# Mutating a helical minibinder against Legionella octanoyltransferase

The target was the octanoyltransferase of Legionella pneumophila. The site lay near its N-terminus, where a helix bearing several glutamates and a small hydrophobic patch adjoins strands and loops.

Target sequence: MIIHNLGIKDYTEIWEQMKEFTAVRDSNSYDELWLLEHYPVYTQGQAGKPEHVLNPNSIKIVQSDRGGQVTYHGPGQLVAYVLMDIRRRNLGIRTLVAKLEEILISVLEHYRIPANIRSGAPGVYVGEKKIASIGLRVKNGCTYHGIALNVNMDLSPFLGINPCGFAKMEMTQMSHFHPNIQLEEVSQHFVQYFLTQFK

Starting minibinder, 81 residues: MTREEAERLLAILRALLERLRDNPELFERLAEIFQREFRKVFKVFEDDPEAMAEFKRAYRAFRRLLEARMLERQRRRRRRR

This is the structural model for those sequences.
Amino acid sequence: MIIHNLGIKDYTEIWEQMKEFTAVRDSNSYDELWLLEHYPVYTQGQAGKPEHVLNPNSIKIVQSDRGGQVTYHGPGQLVAYVLMDIRRRNLGIRTLVAKLEEILISVLEHYRIPANIRSGAPGVYVGEKKIASIGLRVKNGCTYHGIALNVNMDLSPFLGINPCGFAKMEMTQMSHFHPNIQLEEVSQHFVQYFLTQFK
Amino acid sequence: MTREEAERLLAILRALLERLRDNPELFERLAEIFQREFRKVFKVFEDDPEAMAEFKRAYRAFRRLLEARMLERQRRRRRRR
Repeated sequence: MIIHNLGIKDYTEIWEQMKEFTAVRDSNSYDELWLLEHYPVYTQGQAGKPEHVLNPNSIKIVQSDRGGQVTYHGPGQLVAYVLMDIRRRNLGIRTLVAKLEEILISVLEHYRIPANIRSGAPGVYVGEKKIASIGLRVKNGCTYHGIALNVNMDLSPFLGINPCGFAKMEMTQMSHFHPNIQLEEVSQHFVQYFLTQFK
Repeated sequence: MTREEAERLLAILRALLERLRDNPELFERLAEIFQREFRKVFKVFEDDPEAMAEFKRAYRAFRRLLEARMLERQRRRRRRR
């Protein structure tokens, strides 16, 4: 497993790089984990509906090929893209999602944040509020896209979308519980728990 | 870029990569440039299966060298902990 720390990046540029890597990788390629942040962007997944974009303001909207509905990325959100050959690992997509949820819960428990999952709704929650989103794409037995964990970001752009199709999925973040939290430290803990699950 | 330009660039990248096989420190300094130039070729070749077959061979050779260097860096960081 190769770890890339990419800093802050344009969504479309990184999405193109994920597609390129996935198109040309073979059975001898190492799996990769990309840690980064994005400049502000709304992304529509394959299940996305136009009516779920309420007020994008001046933030661009990108139609993406990941699973799920609409979401938001911006500075202070930890993004981890999982570029993994799950067929080679004899790993189902649902099992991968469950393991990513476990990793996210382990990170949050390190910071004493009580987290839970919901049946039928990928992602991690604190009470009724969502703190992390999960959306993957599988192509030829290989994954791309991944997770987004709200660390210390501007949450207000989430008010411009309706990601569940119902009124007001509320979002939260780690800095609500730990005002001085550092994204780099959270990223390091995420990588540690991830490598415990995947080598 | 034209198809012919991409073919020439790919040939250049293959030749340079072969010369760098025994110079991993120089390869590391140039790796981002290689990645950027391969991306230019990918964009020209991506819808042509025969061109993509040649691209994949060259790109995978580059990726194997890059993977070896990245794994060595990760092992050094773990030993320092």

All structures and binding outcomes described here were computed, not measured. Each step mutated the working design, the best one so far, and was compared with it.

## The two ends of the interface and the target helix

Step 1 combined R39H with Q74W and was expected to make little difference. In binder helix 2, Arg39 had lain against target Gln17 and formed a salt bridge with Glu20, whereas histidine met Glu16. In helix 3, Gln74 had hydrogen-bonded to the target backbone at Met1 and Ile3, whereas tryptophan only grazed Ile3. New contacts elsewhere, including a salt bridge from binder Glu32 to target Lys9, may have offset these losses. The starting design was kept.

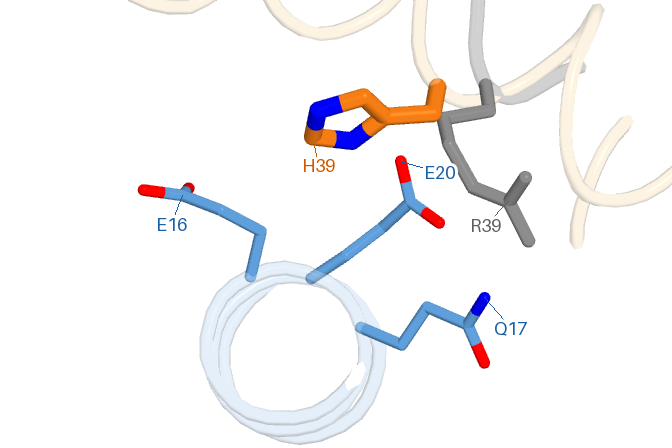
R39H beside target Glu16, Gln17 and Glu20, with the old side chain gray, the new one orange and target residues blue. Here and below, any dashes link polar atoms that lie close in one sampled model; the text counts only contacts that most of the models share.

Step 2 made F42Y, K56V and Q74I, which were expected to hurt badly. Binder Phe42 had covered target Glu20, Ala23 and Val24, with Lys56 also against Val24. Isoleucine cannot make the side-chain hydrogen bonds of Gln74, but the mutant could not be placed reliably on the target, so the cause stayed open.

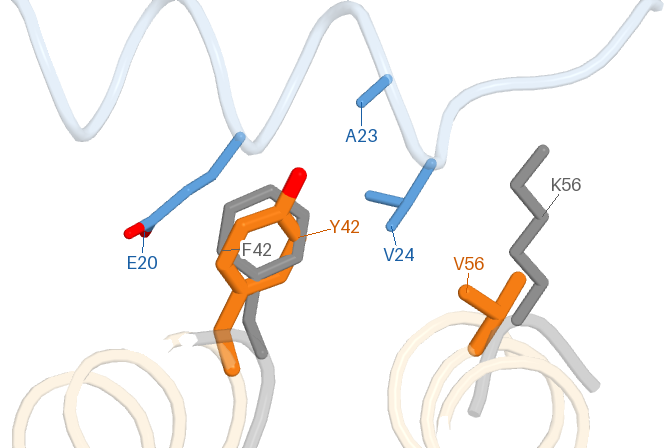
F42Y and K56V near target Glu20, Ala23 and Val24.

F42Y and K56R, paired in step 3, were expected to hurt. Binder Tyr42 stayed against target Glu20 and Ala23 but lost Val24, while Arg56 kept its own Val24 contact and added a hydrogen bond to the Ala23 backbone. The extra hydroxyl may have suited this nonpolar patch poorly, although the arginine could also have been responsible.

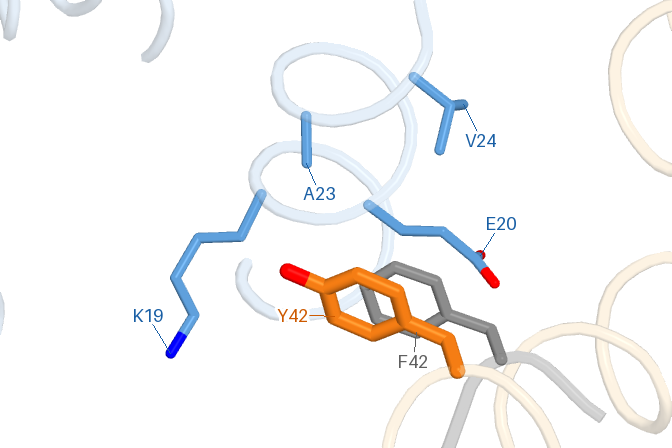
F42Y with target Lys19, Glu20, Ala23 and Val24.

Step 4 tried Y59W with Q74I and was expected to hurt severely. Binder Tyr59 had rested on target Val24, and no dependable binding geometry emerged for the mutant. The larger indole might have crowded the target helix, or the loss of the Gln74 amide might have loosened the far end of the interface.

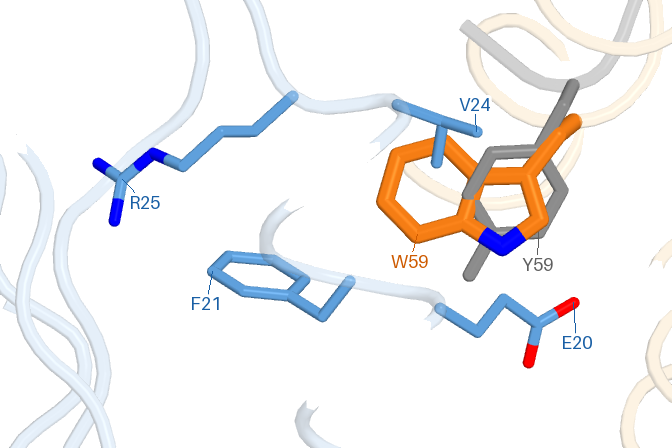
Y59W near target Glu20, Phe21, Val24 and Arg25.

## Binder helix 3 along the target's strands and loops

In step 5, L66E and E67Q were expected to hurt greatly. Binder Leu66 had no persistent target contact, while Glu67 had lain against target Ile2 and Tyr30 and hydrogen-bonded to the Tyr30 backbone. Glutamine would remove a possible repulsion from target Glu32, but a charge at position 66 could disturb the binder's own packing. The mutant's placement was too uncertain to check either idea.

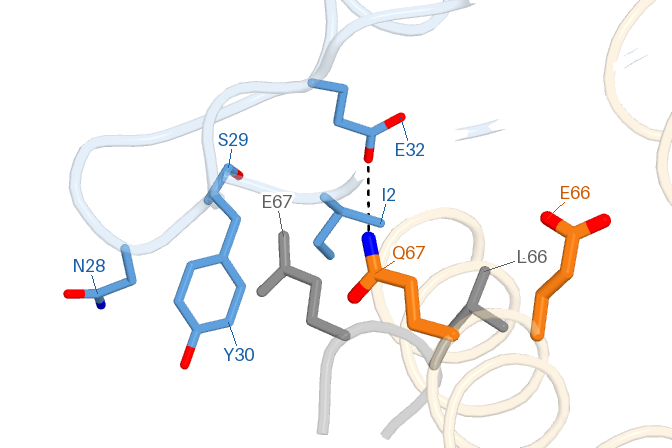
E67Q and L66E with target Ile2, Asn28, Ser29, Tyr30 and Glu32.

Step 6 brought K56R and L71R, a pair expected to hurt heavily. Binder Lys56 had touched target Val24, and Leu71 had sat on Ile2 and Tyr30. Putting a charge against that hydrophobic pair was a plausible cost, though there was no trustworthy model of the new contacts.

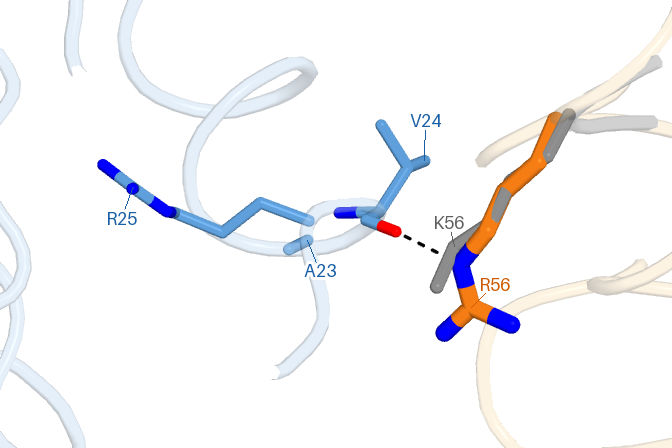
K56R near target Ala23, Val24 and Arg25, with the old binder laid onto the new pose.

F55L, R63N and E67L made up step 7 and were expected to hurt by a wide margin. Binder Phe55 had touched target Val24, while Arg63 had leaned on Phe21 and formed a salt bridge with target Glu32. Short, neutral asparagine cannot make that bridge, and leucine cannot reproduce the hydrogen bond of Glu67. Either loss might explain why the mutant found no convincing position.

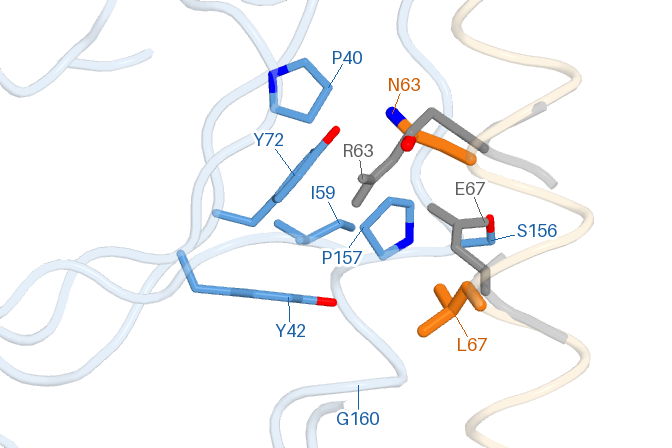
E67L and R63N with target Pro40, Tyr42, Ile59, Tyr72, Ser156, Pro157 and Gly160, the old binder overlaid on the new pose.

Step 8 joined E67L to R78F and was also expected to hurt badly. Binder Arg78 had only brushed target Leu195, and the mutant's contacts could not be established. Every replacement of binder Glu67 had now fared poorly, suggesting that its contacts outweighed the nearby like charge, but it was never mutated alone.

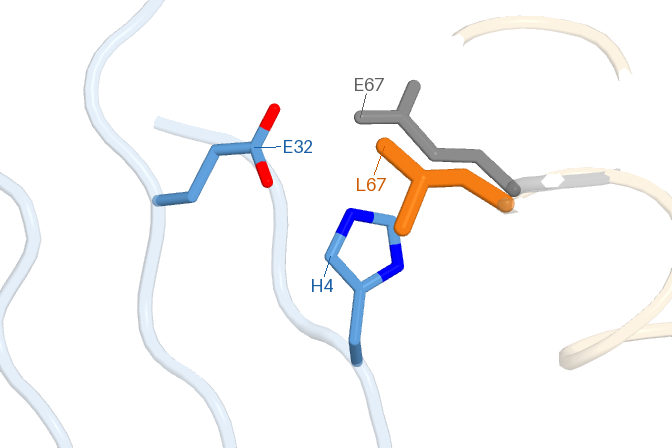
E67L near target His4 and Glu32, with the old binder superposed on the new pose.

In step 9, F55L and L71I were expected to help. Binder Leu55 gave up the contact with target Val24, and Ile71 sat on Ile2 and Tyr30 as leucine had. Elsewhere, binder Gln35 reached target Gln17, Arg39 shifted from Gln17 to Glu16, and Phe42 lost Ala23. Binder Glu67 also no longer lay close to target Glu32, which may have eased repulsion, but the contacts at the mutated positions did not explain the gain. Both mutations entered the working design.

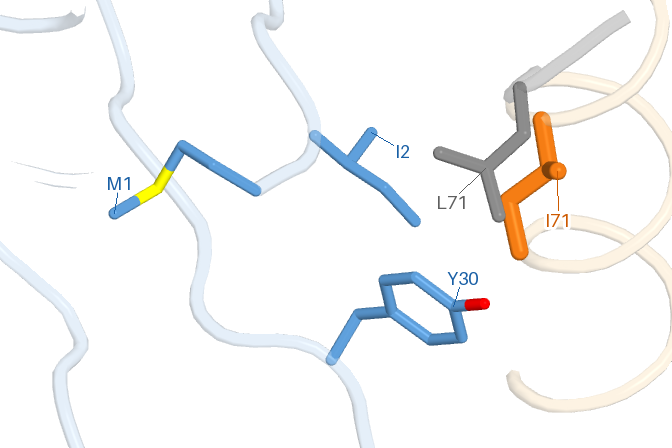
L71I beside target Met1, Ile2 and Tyr30.

## The helix glutamates and the N-terminal strand

Step 10 introduced R39L, E46K and the reversion I71L, together expected to help slightly. Binder Leu39 gave up the salt bridge to target Glu20 and lay along Glu16, Gln17 and Glu20, whose methylene groups can offer a nonpolar surface. Binder position 46 made no lasting contact before or after, and Leu71 still met target Ile2 and Tyr30. The small gain could not be assigned to one mutation, and all three were carried forward.

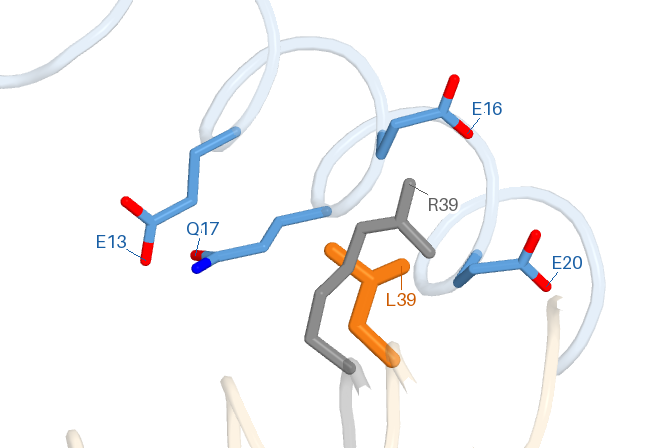
R39L with target Glu13, Glu16, Gln17 and Glu20.

K56R and M70E, in step 11, were expected to hurt. Binder Arg56 gained a salt bridge to target Glu20 and a contact with Ala23. Glu70 occupied methionine's place on target Ile2 and His4, perhaps an unfavorable setting for a carboxylate. Binder Arg60 also lost its salt bridge to target Asp26, and Gln74 its hydrogen bond to Met1. Neither mutation was kept.

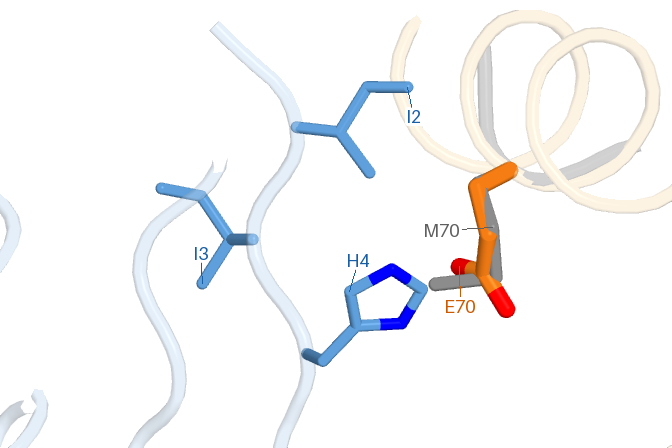
M70E against target Ile2, Ile3 and His4.

## Around target Glu20 and Val24

Step 12 made D22G and L55Y, which were expected to help greatly. Where binder Leu55 had made no stable contact, tyrosine lay against target Glu20 and Val24 and hydrogen-bonded to Glu20. Binder Gln35 gained a hydrogen bond to the same glutamate, Phe42 regained Ala23, and Tyr59 reached Phe21. Binder loop position 22 had no regular target contact in either form, so tyrosine was the likelier cause, though glycine might have relaxed the loop. Both joined the working design.

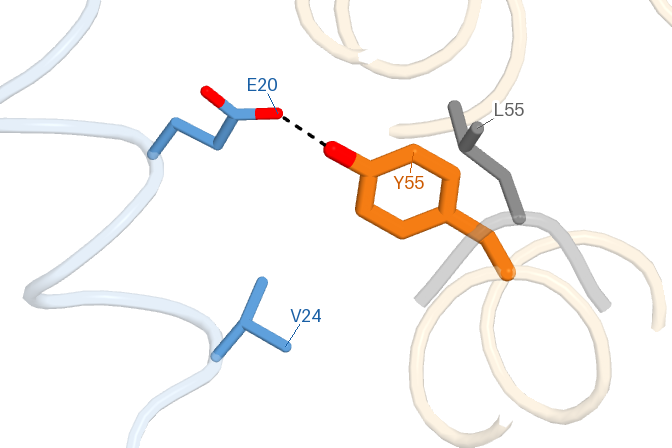
L55Y beside target Glu20 and Val24.

In step 13, Y55K with A61R was expected to hurt sharply. Binder Lys55 kept none of tyrosine's contacts, and position 61 engaged the target neither before nor after. Binder Gln35 lost its bond to target Glu20, and Phe42 came off Ala23 and Val24, suggesting that the ring had supported its neighbors. A new salt bridge from binder Lys56 to Glu20 did not compensate.

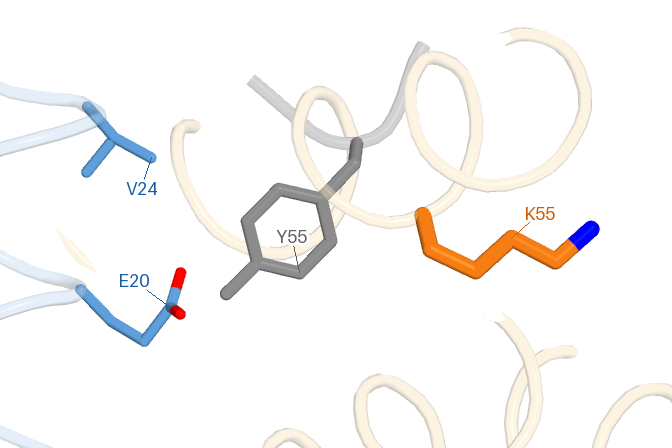
Y55K beside target Glu20 and Val24.

Step 14 combined Y55F, K56R and A61R and was expected to hurt. Binder Phe55 still covered target Glu20 and Val24 but lacked the hydrogen bond. Arg56 stayed on Val24, Arg61 remained unengaged, and binder Phe42 and Gln74 lost target Val24 and Met1, respectively. The milder loss than in step 13 suggested that both ring and hydroxyl contributed, although the accompanying mutations clouded the comparison.

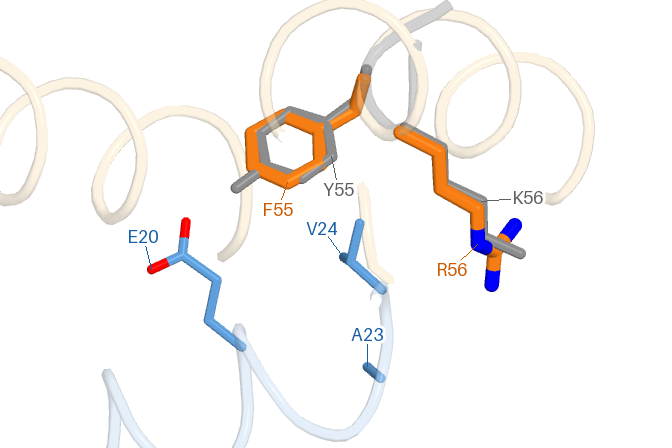
Y55F and K56R near target Glu20, Ala23 and Val24.

L39R and Q74A, in step 15, were expected to hurt severely. Binder Leu39 had rested on target Glu16 and Glu20, Gln74 had held the backbone of Met1 and Ile3, and the mutant gave no reliable complex. Since earlier designs had tolerated Arg39, suspicion fell on alanine, though Gln74 had been replaced without net cost in step 1.

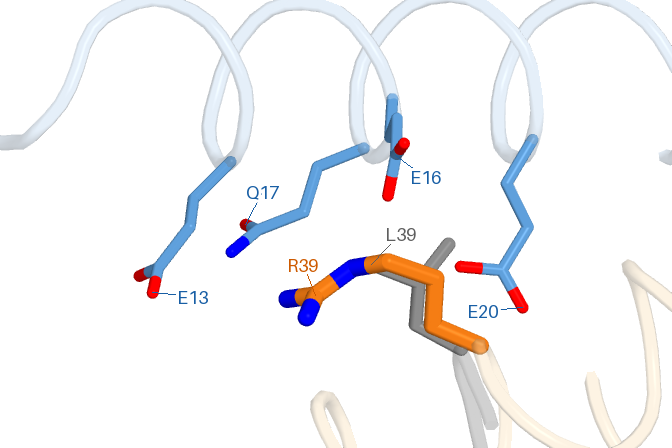
L39R with target Glu13, Glu16, Gln17 and Glu20.

## The whole interface

The best design came from step 12 and differed from the start by D22G, R39L, E46K and F55Y. It was predicted to bind far better than the start, with a confidently modelled interface.

Final sequence: MTREEAERLLAILRALLERLRGNPELFERLAEIFQREFLKVFKVFKDDPEAMAEYKRAYRAFRRLLEARMLERQRRRRRRR

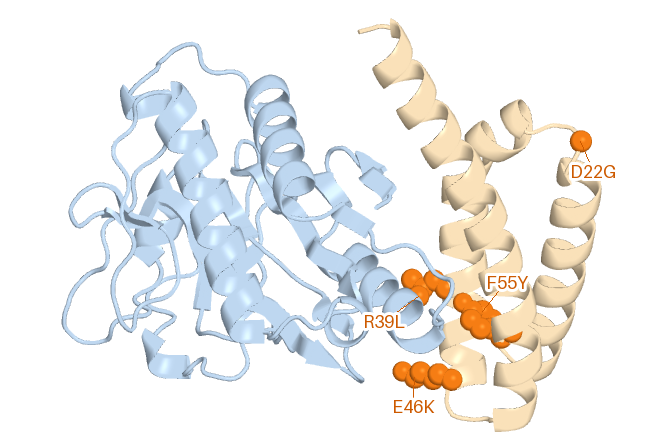
The final complex, with the target pale blue, the binder pale orange and side chains that differ from the start as orange spheres.

On the target helix, the predictions favored an aromatic cluster of binder Phe42, Tyr55 and Tyr59 around target Glu20 and Val24, with hydrogen bonds to Glu20 from Tyr55 and Gln35. Leucine suited binder position 39, while Glu32, Arg36 and Lys43 paired with target Lys9, Glu13 and Glu16.

Along the strands and loops, they favored keeping binder Arg60 and Arg63 opposite target Asp26 and Glu32, hydrophobic residues at 70 and 71 over target Ile2, and Glu67 and Gln74 for hydrogen bonds to the target backbone.

They disfavored designs with charges at binder positions 55, 66, 70 or 71, tyrosine at 42, tryptophan at 59, arginine at 56, or isoleucine or alanine at 74. Each of these was tried only alongside other mutations, so its individual cost remained an inference.